Client: This site on the Arm DNA-binding domain-containing protein from Bacillaceae mixes charged side chains and hydroxyl groups with a few rings. How can a binder cover it without leaving polar groups short of partners? The binder here is a helical miniprotein of 68 residues.

Target: MASIQKRGKTYQFTVSHMVNGKSKPIRKGGFRTKKEAQIAAAEIESQLSKGLLPHLTPVPIDDYFDKWVRLYKTNISVTTRKHYEYTYKAIKEYFGSKPLQEITRHDYQMFINQFGSSRSKETVEKVNTHIRACVKDAMDEQIIHRDFTRNAVITYTVPAKKSEEKHLNYKV

Starting binder: SKEEKIEEYAEQWEALLELIKYYKKKGDKKLFEAYAEDLAMNLSWNQDSDNPRLRKIVKEFKKILAKQ

A model of the two together, with the target as the first chain:
Amino acid sequence: MASIQKRGKTYQFTVSHMVNGKSKPIRKGGFRTKKEAQIAAAEIESQLSKGLLPHLTPVPIDDYFDKWVRLYKTNISVTTRKHYEYTYKAIKEYFGSKPLQEITRHDYQMFINQFGSSRSKETVEKVNTHIRACVKDAMDEQIIHRDFTRNAVITYTVPAKKSEEKHLNYKV
Amino acid sequence: SKEEKIEEYAEQWEALLELIKYYKKKGDKKLFEAYAEDLAMNLSWNQDSDNPRLRKIVKEFKKILAKQ
């Protein structure tokens, strides 16, 4: 059975779970009442008994970002929606359907470095801002427990510094 | 400050505009389209600004897009 702990003003459940002979308990907090935590824990136990692992179920980054935009960005202009679609395209091109749970800080920094290799600082900053907001939501929903966007170094190459000298030099 | 950030962005927009012109003349459609998309997004994020440099860049960019 699940254990329920009070954590300040909210409740947390812990459900025992064995994976390949190792204990990997499932924990979720933020419940307003003990009853809500007990109900959520019972659902997890039911899914485990059926061979379903909702906390361990892969959540593709591209699908999650798209759903997150559709759910929370409903009162935005057509122009602002195009900004999120630009970020969605960047996610899809690099990560595809890679699960949020598999993305590390190094994976994200590699994305930023590659994305910025032919783009302006402003574009990289905007895309990073969108993804960070989405990742924060995934953490609030306890899909992931670590912010893989944390402390990413913004990398960009426009204006290009390819000229022969240190000053800006455009080949026209 | 906001003023300093706008001036930094304007320099990037002008650099993008020069790259767009260069690759259009060179016939490199892939790089032309990549830099044009980047500038279009930047201008879109700043569309509410009345900065004179921004207005000039928007006018010049539209002129480039209108030509074959």

Consultant: It has to replace the water it displaces with suitable contacts. All structures and changes in binding here are predicted, and none is measured. Substitutions are always in the binder, and every residue we name above position 68 is the target's.

Client: The first trial combines E8V, D38P and Q47K. E8 forms a salt bridge with target K121, D38 hydrogen-bonds to S120 and T123, and Q47 rests against T79.

Consultant: The predicted loss is large, with no reliable placement of the binder. Proline removes the carboxylate and tends to disrupt a helix, but the blame may be shared.

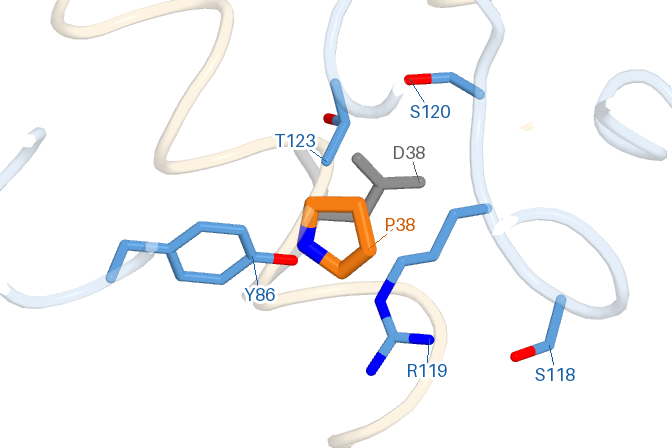
D38P laid onto the earlier pose near target R119, S120 and T123, with the old side chain gray, the new one orange and target residues blue. Throughout, dashed lines are the polar contacts of just the one model drawn; the text counts only contacts that most of the models share.

Client: What about A15R, W45F and I64K? A15 grazes target P159, and I64 has no lasting contact. W45 hydrogen-bonds to H83 and lies against it, E122, T123 and K126.

Consultant: The modelled interface improves, and this becomes the running best. F45 keeps those neighbours without the hydrogen bond, R15 brushes V158, and Q47 gains a hydrogen bond to T79. A smaller ring may be enough here, though no substitution is isolated.

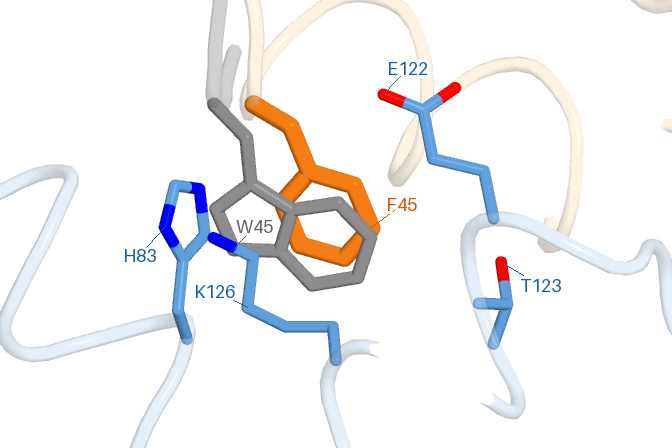
W45F among target H83, E122, T123 and K126.

Client: From there, Y35F, D38R and N42W? Y35 skims target S118, while D38 and N42 both hydrogen-bond to S120 and T123.

Consultant: The modelled interface deteriorates sharply, leaving no trustworthy pose. Bulky replacements probably cannot reproduce those close hydrogen bonds, and arginine brings positive charge near R119.

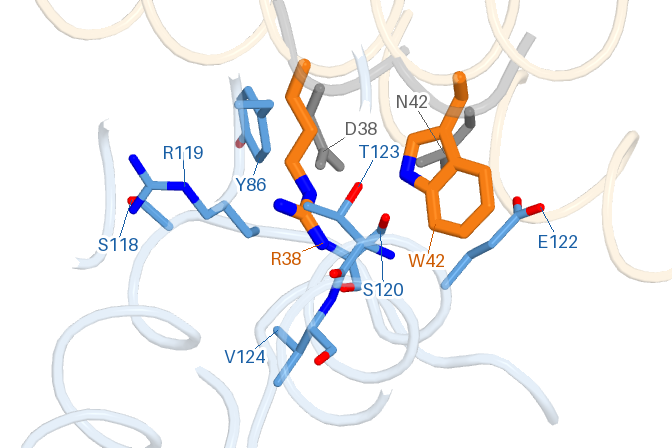
D38R and N42W laid onto the earlier pose around target R119, S120 and T123.

Client: Take E8V, D38Y and S44R. E8 pairs with target K121, D38 holds S120 and T123, and S44 hydrogen-bonds to H83.

Consultant: This variant is predicted to bind far more weakly, and its position is uncertain. Each substitution removes a polar partner, and the larger side chains may also crowd the site.

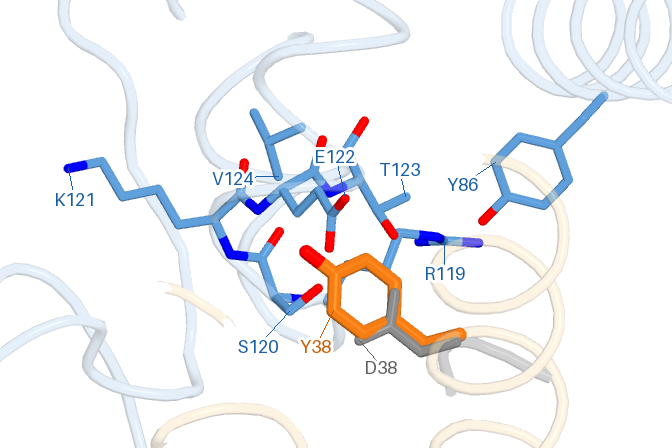
D38Y laid onto the earlier pose beside target R119, S120 and T123.

Client: How do Q12H, L16F and E37Q fare? Q12 hydrogen-bonds to the backbone of target K121, L16 grazes S120 and V158, and E37 leans on Y86.

Consultant: They bring a large predicted loss. The binder shifts, with H12 against V158, F16 against S120, T157 and P159, and Q37 still at Y86. Binder W13 and N42 lose contact with E122, so the new rings may be displacing a better fit.

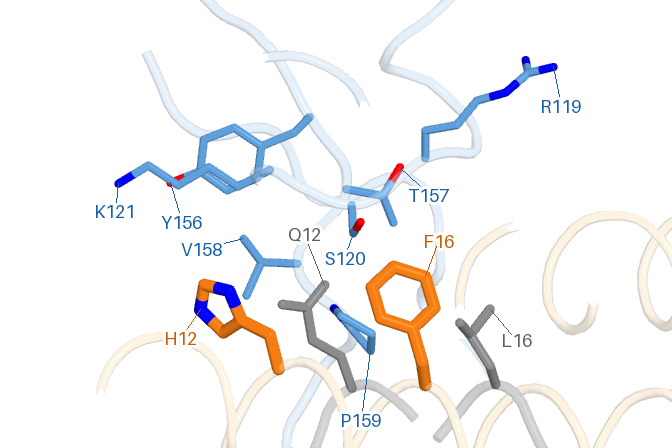
L16F and Q12H near target S120, T157, V158 and P159.

Client: Consider E11D, M41S and S44R. E11 has no regular partner, M41 lies against target H83 and Y86, and S44 bonds to H83.

Consultant: The modelled interface deteriorates badly, and no dependable pose emerges. Serine probably covers too little of those rings, while arginine may be too long for position 44.

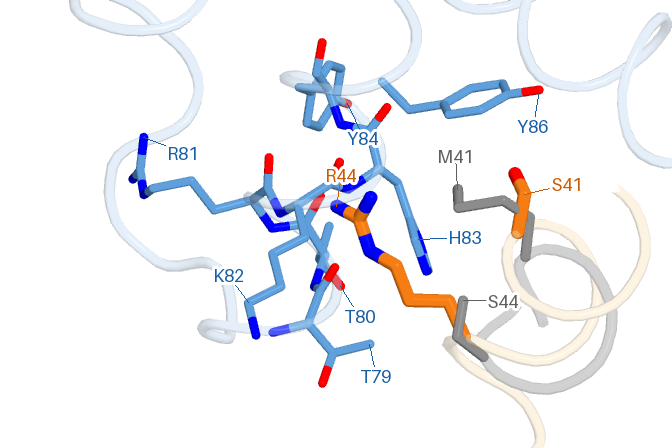
M41S and S44R laid onto the earlier pose near target H83 and Y86.

Client: And R15A, Y35F and D38Q? R15 and Y35 lightly touch target V158 and S118, respectively, and D38 bonds to S120 and T123.

Consultant: Predicted binding is much weaker, with no settled pose. Glutamine can hydrogen-bond, so aspartate's charge or shorter reach may matter, although the accompanying substitutions cloud that inference.

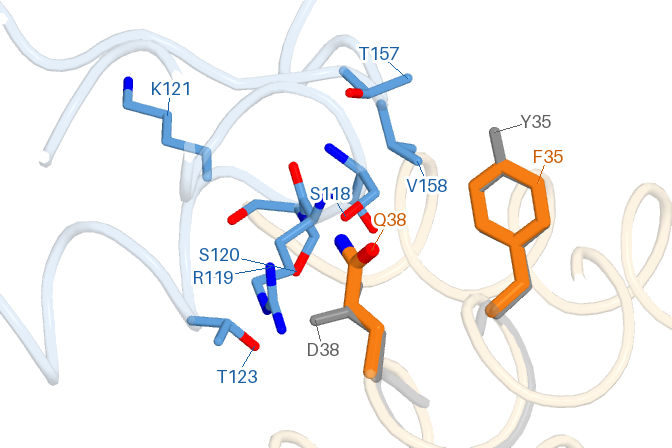
D38Q and Y35F laid onto the earlier pose near target S118, S120 and T123.

Client: Another trial has K5H, E11R and N46R. K5 just reaches target E125, E11 lacks a partner, and N46 hydrogen-bonds to E122.

Consultant: It is a predicted loss. R46 forms a salt bridge with E122 and binder E37 forms one with K89, while W13 and N42 lose contact with E122. These contacts don't clearly explain the result, but added salt bridges evidently guarantee nothing.

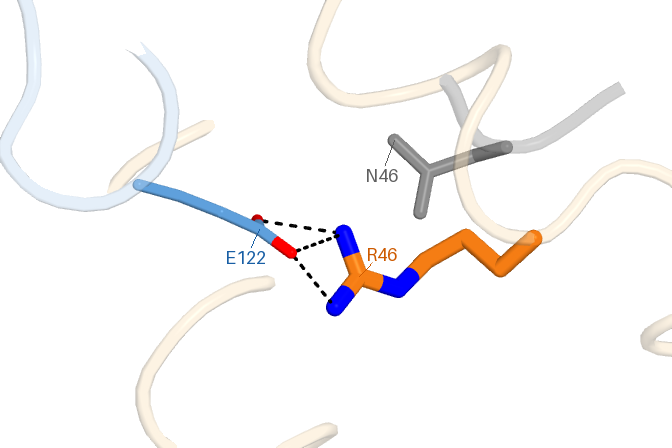
N46R beside target E122.

Client: What happens with R15Q, F45W and N46D? R15 brushes target V158, F45 sits among H83, E122, T123 and K126, and N46 bonds to E122.

Consultant: The predicted loss is severe, and the binder cannot be placed with confidence. Tryptophan was accommodated in the starting design, so I suspect repulsion between D46 and E122.

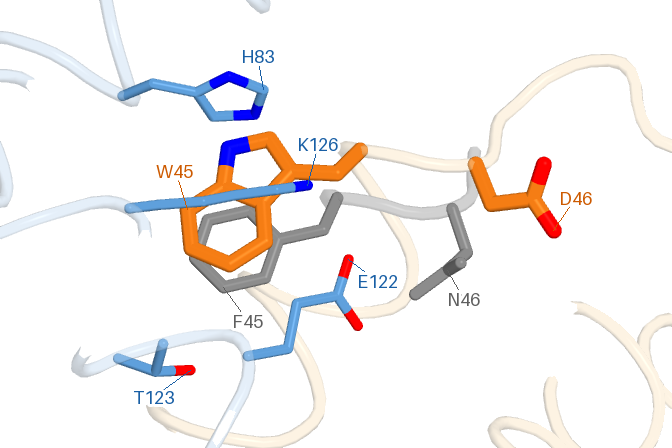
F45W and N46D near target H83, E122, T123 and K126.

Client: Then K5V, D38S and Q47N? K5 skims target E125, D38 bonds to S120 and T123, and Q47 bonds to T79.

Consultant: The modelled interface deteriorates greatly, with no credible pose. Small, polar serine fares like the other replacements of D38, suggesting a need for aspartate itself, though none comes alone.

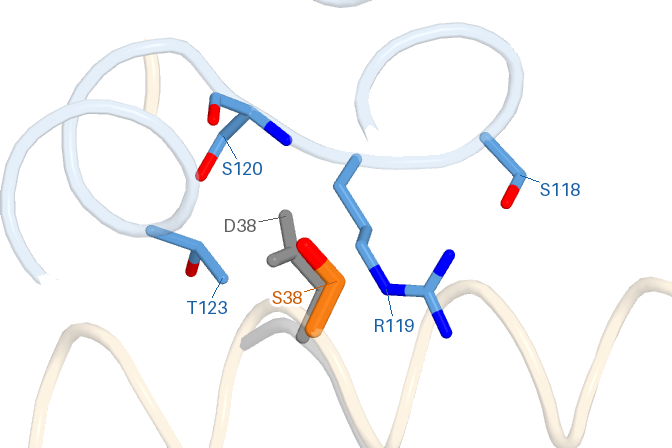
D38S laid onto the earlier pose beside target R119, S120 and T123.

Client: What does E8K do by itself? E8 makes the salt bridge with target K121.

Consultant: The variant is predicted to bind more weakly. K8 puts positive charge close to K121, presumably turning attraction into repulsion.

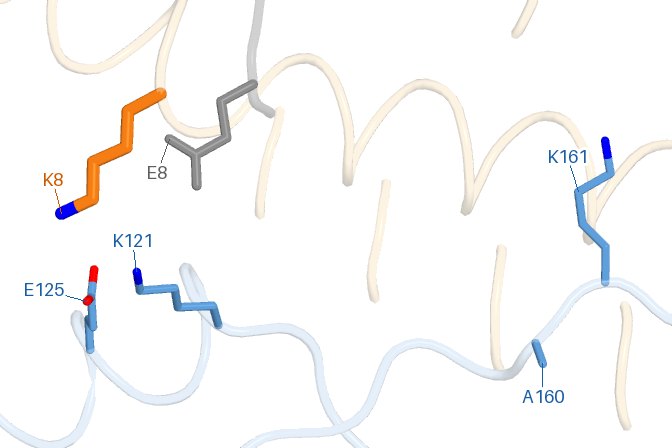
E8K near target K121, E125 and K161.

Client: And Q47E by itself? This loop glutamine touches target T79 and hydrogen-bonds to it.

Consultant: It is predicted to bind more tightly and becomes the running best. E47 keeps the hydrogen bond, and a carboxylate may be the better acceptor for threonine's hydroxyl. Elsewhere, binder E37 gains a salt bridge with K89, Y35 settles against S118 and S44 against H83. W13, N42 and N46 lose contacts with E122, which therefore seem dispensable.

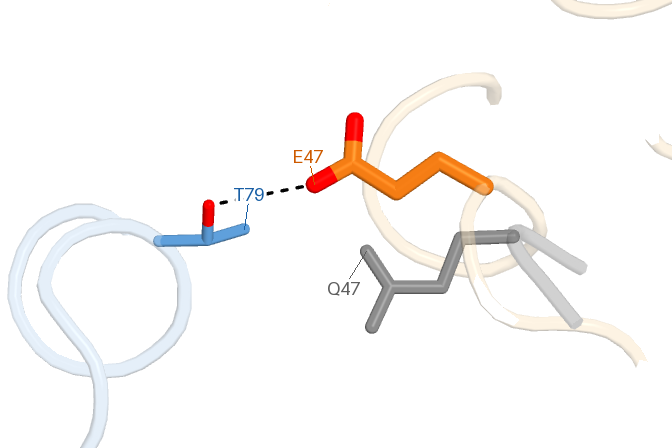
Q47E beside target T79, with the old binder laid onto the new pose.

Client: On that design, what about E37F? E37 now pairs with target K89.

Consultant: A large predicted loss follows. F37 meets Y86, F115 and T123, but the salt bridge goes, and binder M41 moves from H83 toward T123 and K126. The ring's contacts apparently cannot repay the lost charge pair and the rearrangement.

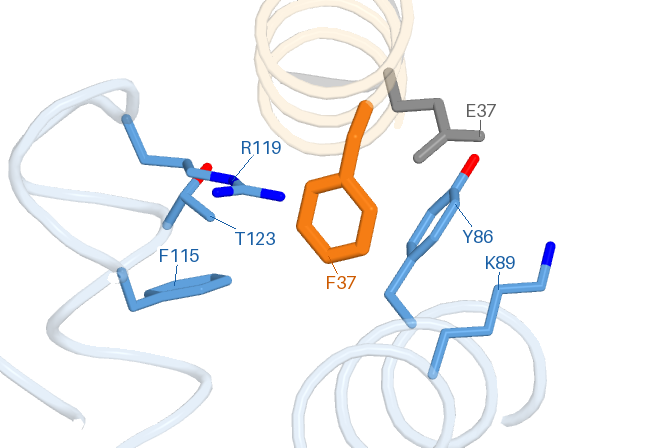
E37F among target Y86, K89, F115 and T123.

Client: Suppose E37F comes with N42Q and K63E. E37 pairs with target K89, N42 bonds to S120 and T123, and K63 has no stable contact.

Consultant: Predicted binding is far weaker. The pose shifts, F37 also reaches A90, and Q42 bonds to S120 but not T123. Glutamine may be too long there, but E37F alone could account for the loss.

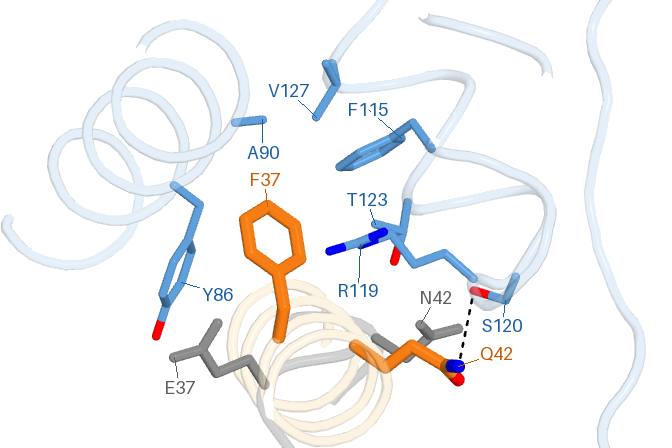
E37F and N42Q near target Y86, A90, F115, S120 and T123.

Client: Or E37F with K2E and R53E? Unlike E37 with its bridge to target K89, K2 and R53 have no steady partners.

Consultant: Again the modelled interface deteriorates sharply. F37 lies against Y86, F115 and T123, and the new glutamates find no partners. Negative charge elsewhere does not seem to replace the acid at 37.

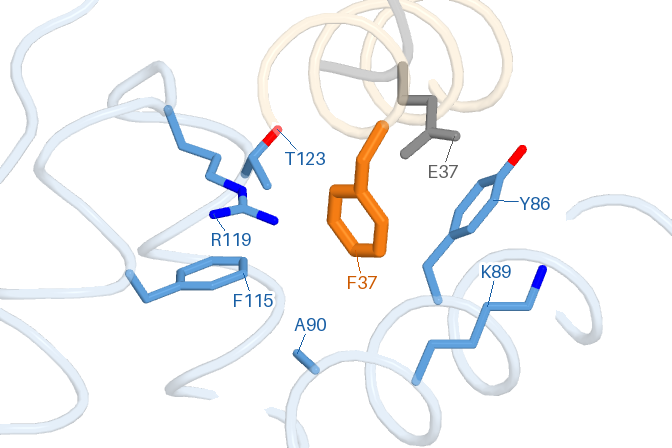
E37F beside target Y86, K89, F115 and T123.

Client: How about L31N, E37Y and F45T? L31 grazes target S118, E37 pairs with K89, and F45 contacts H83, E122, T123 and K126.

Consultant: The predicted loss is large, and no reliable pose remains. Tyrosine gives up the charge pair, and threonine is probably too small to fill the space of a phenyl ring.

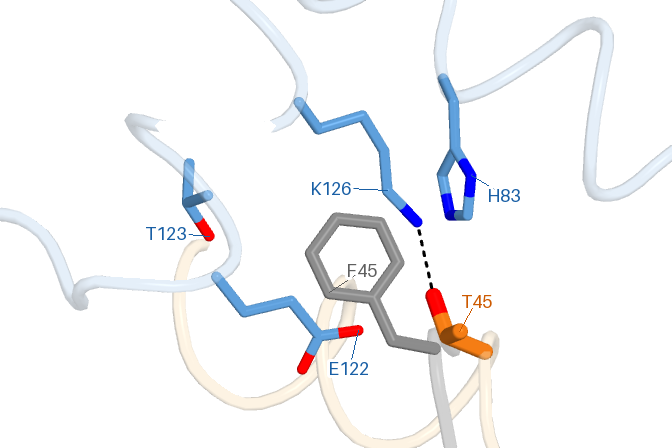
F45T near target H83, E122, T123 and K126.

Client: What of P52E? P52, in the third helix, has no lasting contact with the target.

Consultant: Predicted binding is essentially unchanged, so the running best stays. E52 finds no partner either, which probably explains the indifference.

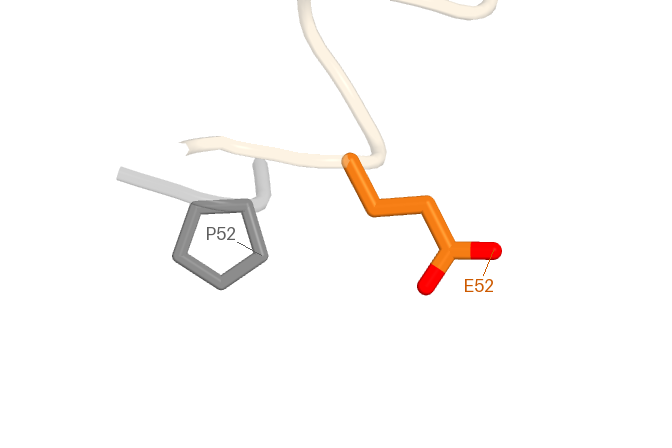
P52E, with no target residue close enough to be drawn.

Client: And M41F? M41 rests against target H83 and Y86.

Consultant: It is predicted to bind much more weakly. F41 keeps both neighbours and adds T123 and K126, while binder F45 loses contact with E122. A rigid ring may crowd F45 where flexible methionine adapts, so touching more residues need not help.

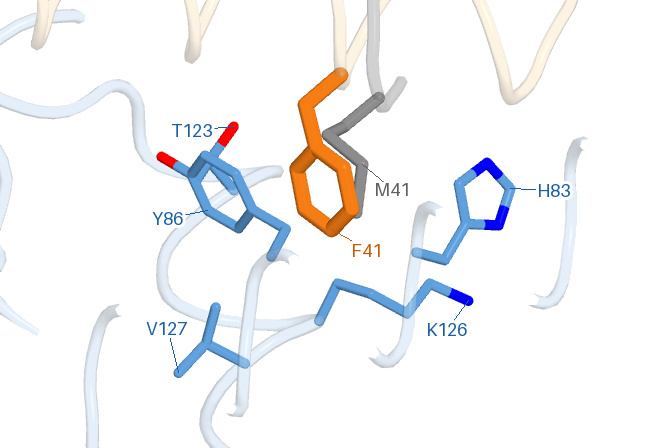
M41F among target H83, Y86, T123 and K126.

Client: What about A10V, Q12L and K25E? Q12 now hydrogen-bonds to target E122, while A10 and K25 make no regular contact.

Consultant: The modelled interface improves, making this the running best. L12 nestles against S120 and P159, though binder S44 fits less closely against H83. Leucine may suit proline's nonpolar ring, but V10 and E25, despite lacking target contacts, could contribute too.

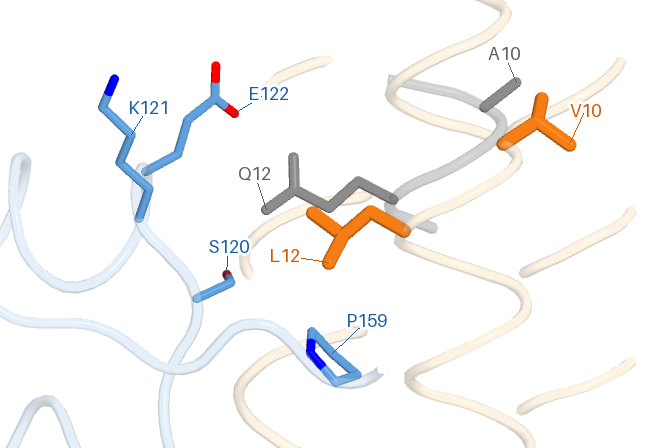
Q12L and A10V, with target S120, K121, E122 and P159.

Client: Which design is best overall?

Consultant: That last one, which carries A10V, Q12L, A15R, K25E, W45F, Q47E and I64K. It is predicted to bind far more tightly than the start, with a confidently modelled interface.

Final binder: SKEEKIEEYVELWERLLELIKYYKEKGDKKLFEAYAEDLAMNLSFNEDSDNPRLRKIVKEFKKKLAKQ

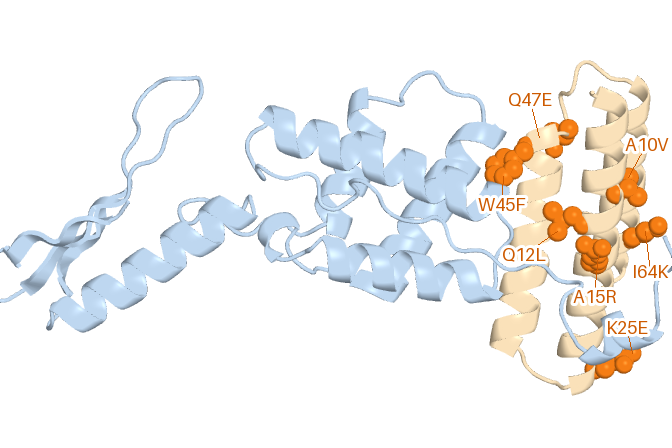
The final complex, with the target pale blue, the binder pale orange and side chains that differ from the start as orange spheres.

Client: So what does this target want from a binder?

Consultant: The predictions favor an interface centred on the binder's second helix. Short polar D38 and N42 hydrogen-bond to target S120 and T123, and small S44 to H83. Flexible M41 covers H83 and Y86, with aromatic F45 between H83, E122, T123 and K126. At the edges, they favor acids, E37 for target K89 and E47 for T79. On the first helix, L12, R15 and L19 gather around target P159, and Y9 bonds to E122.

The predictions argue against rings at 37 or 41 and a positive charge at 8, each tested alone. Less certainly, they disfavor replacing D38, enlarging 42 or 44, shrinking 41 or 45, and placing an acid at 46. Matching each side chain's size and charge to its spot appears to matter more than adding contacts.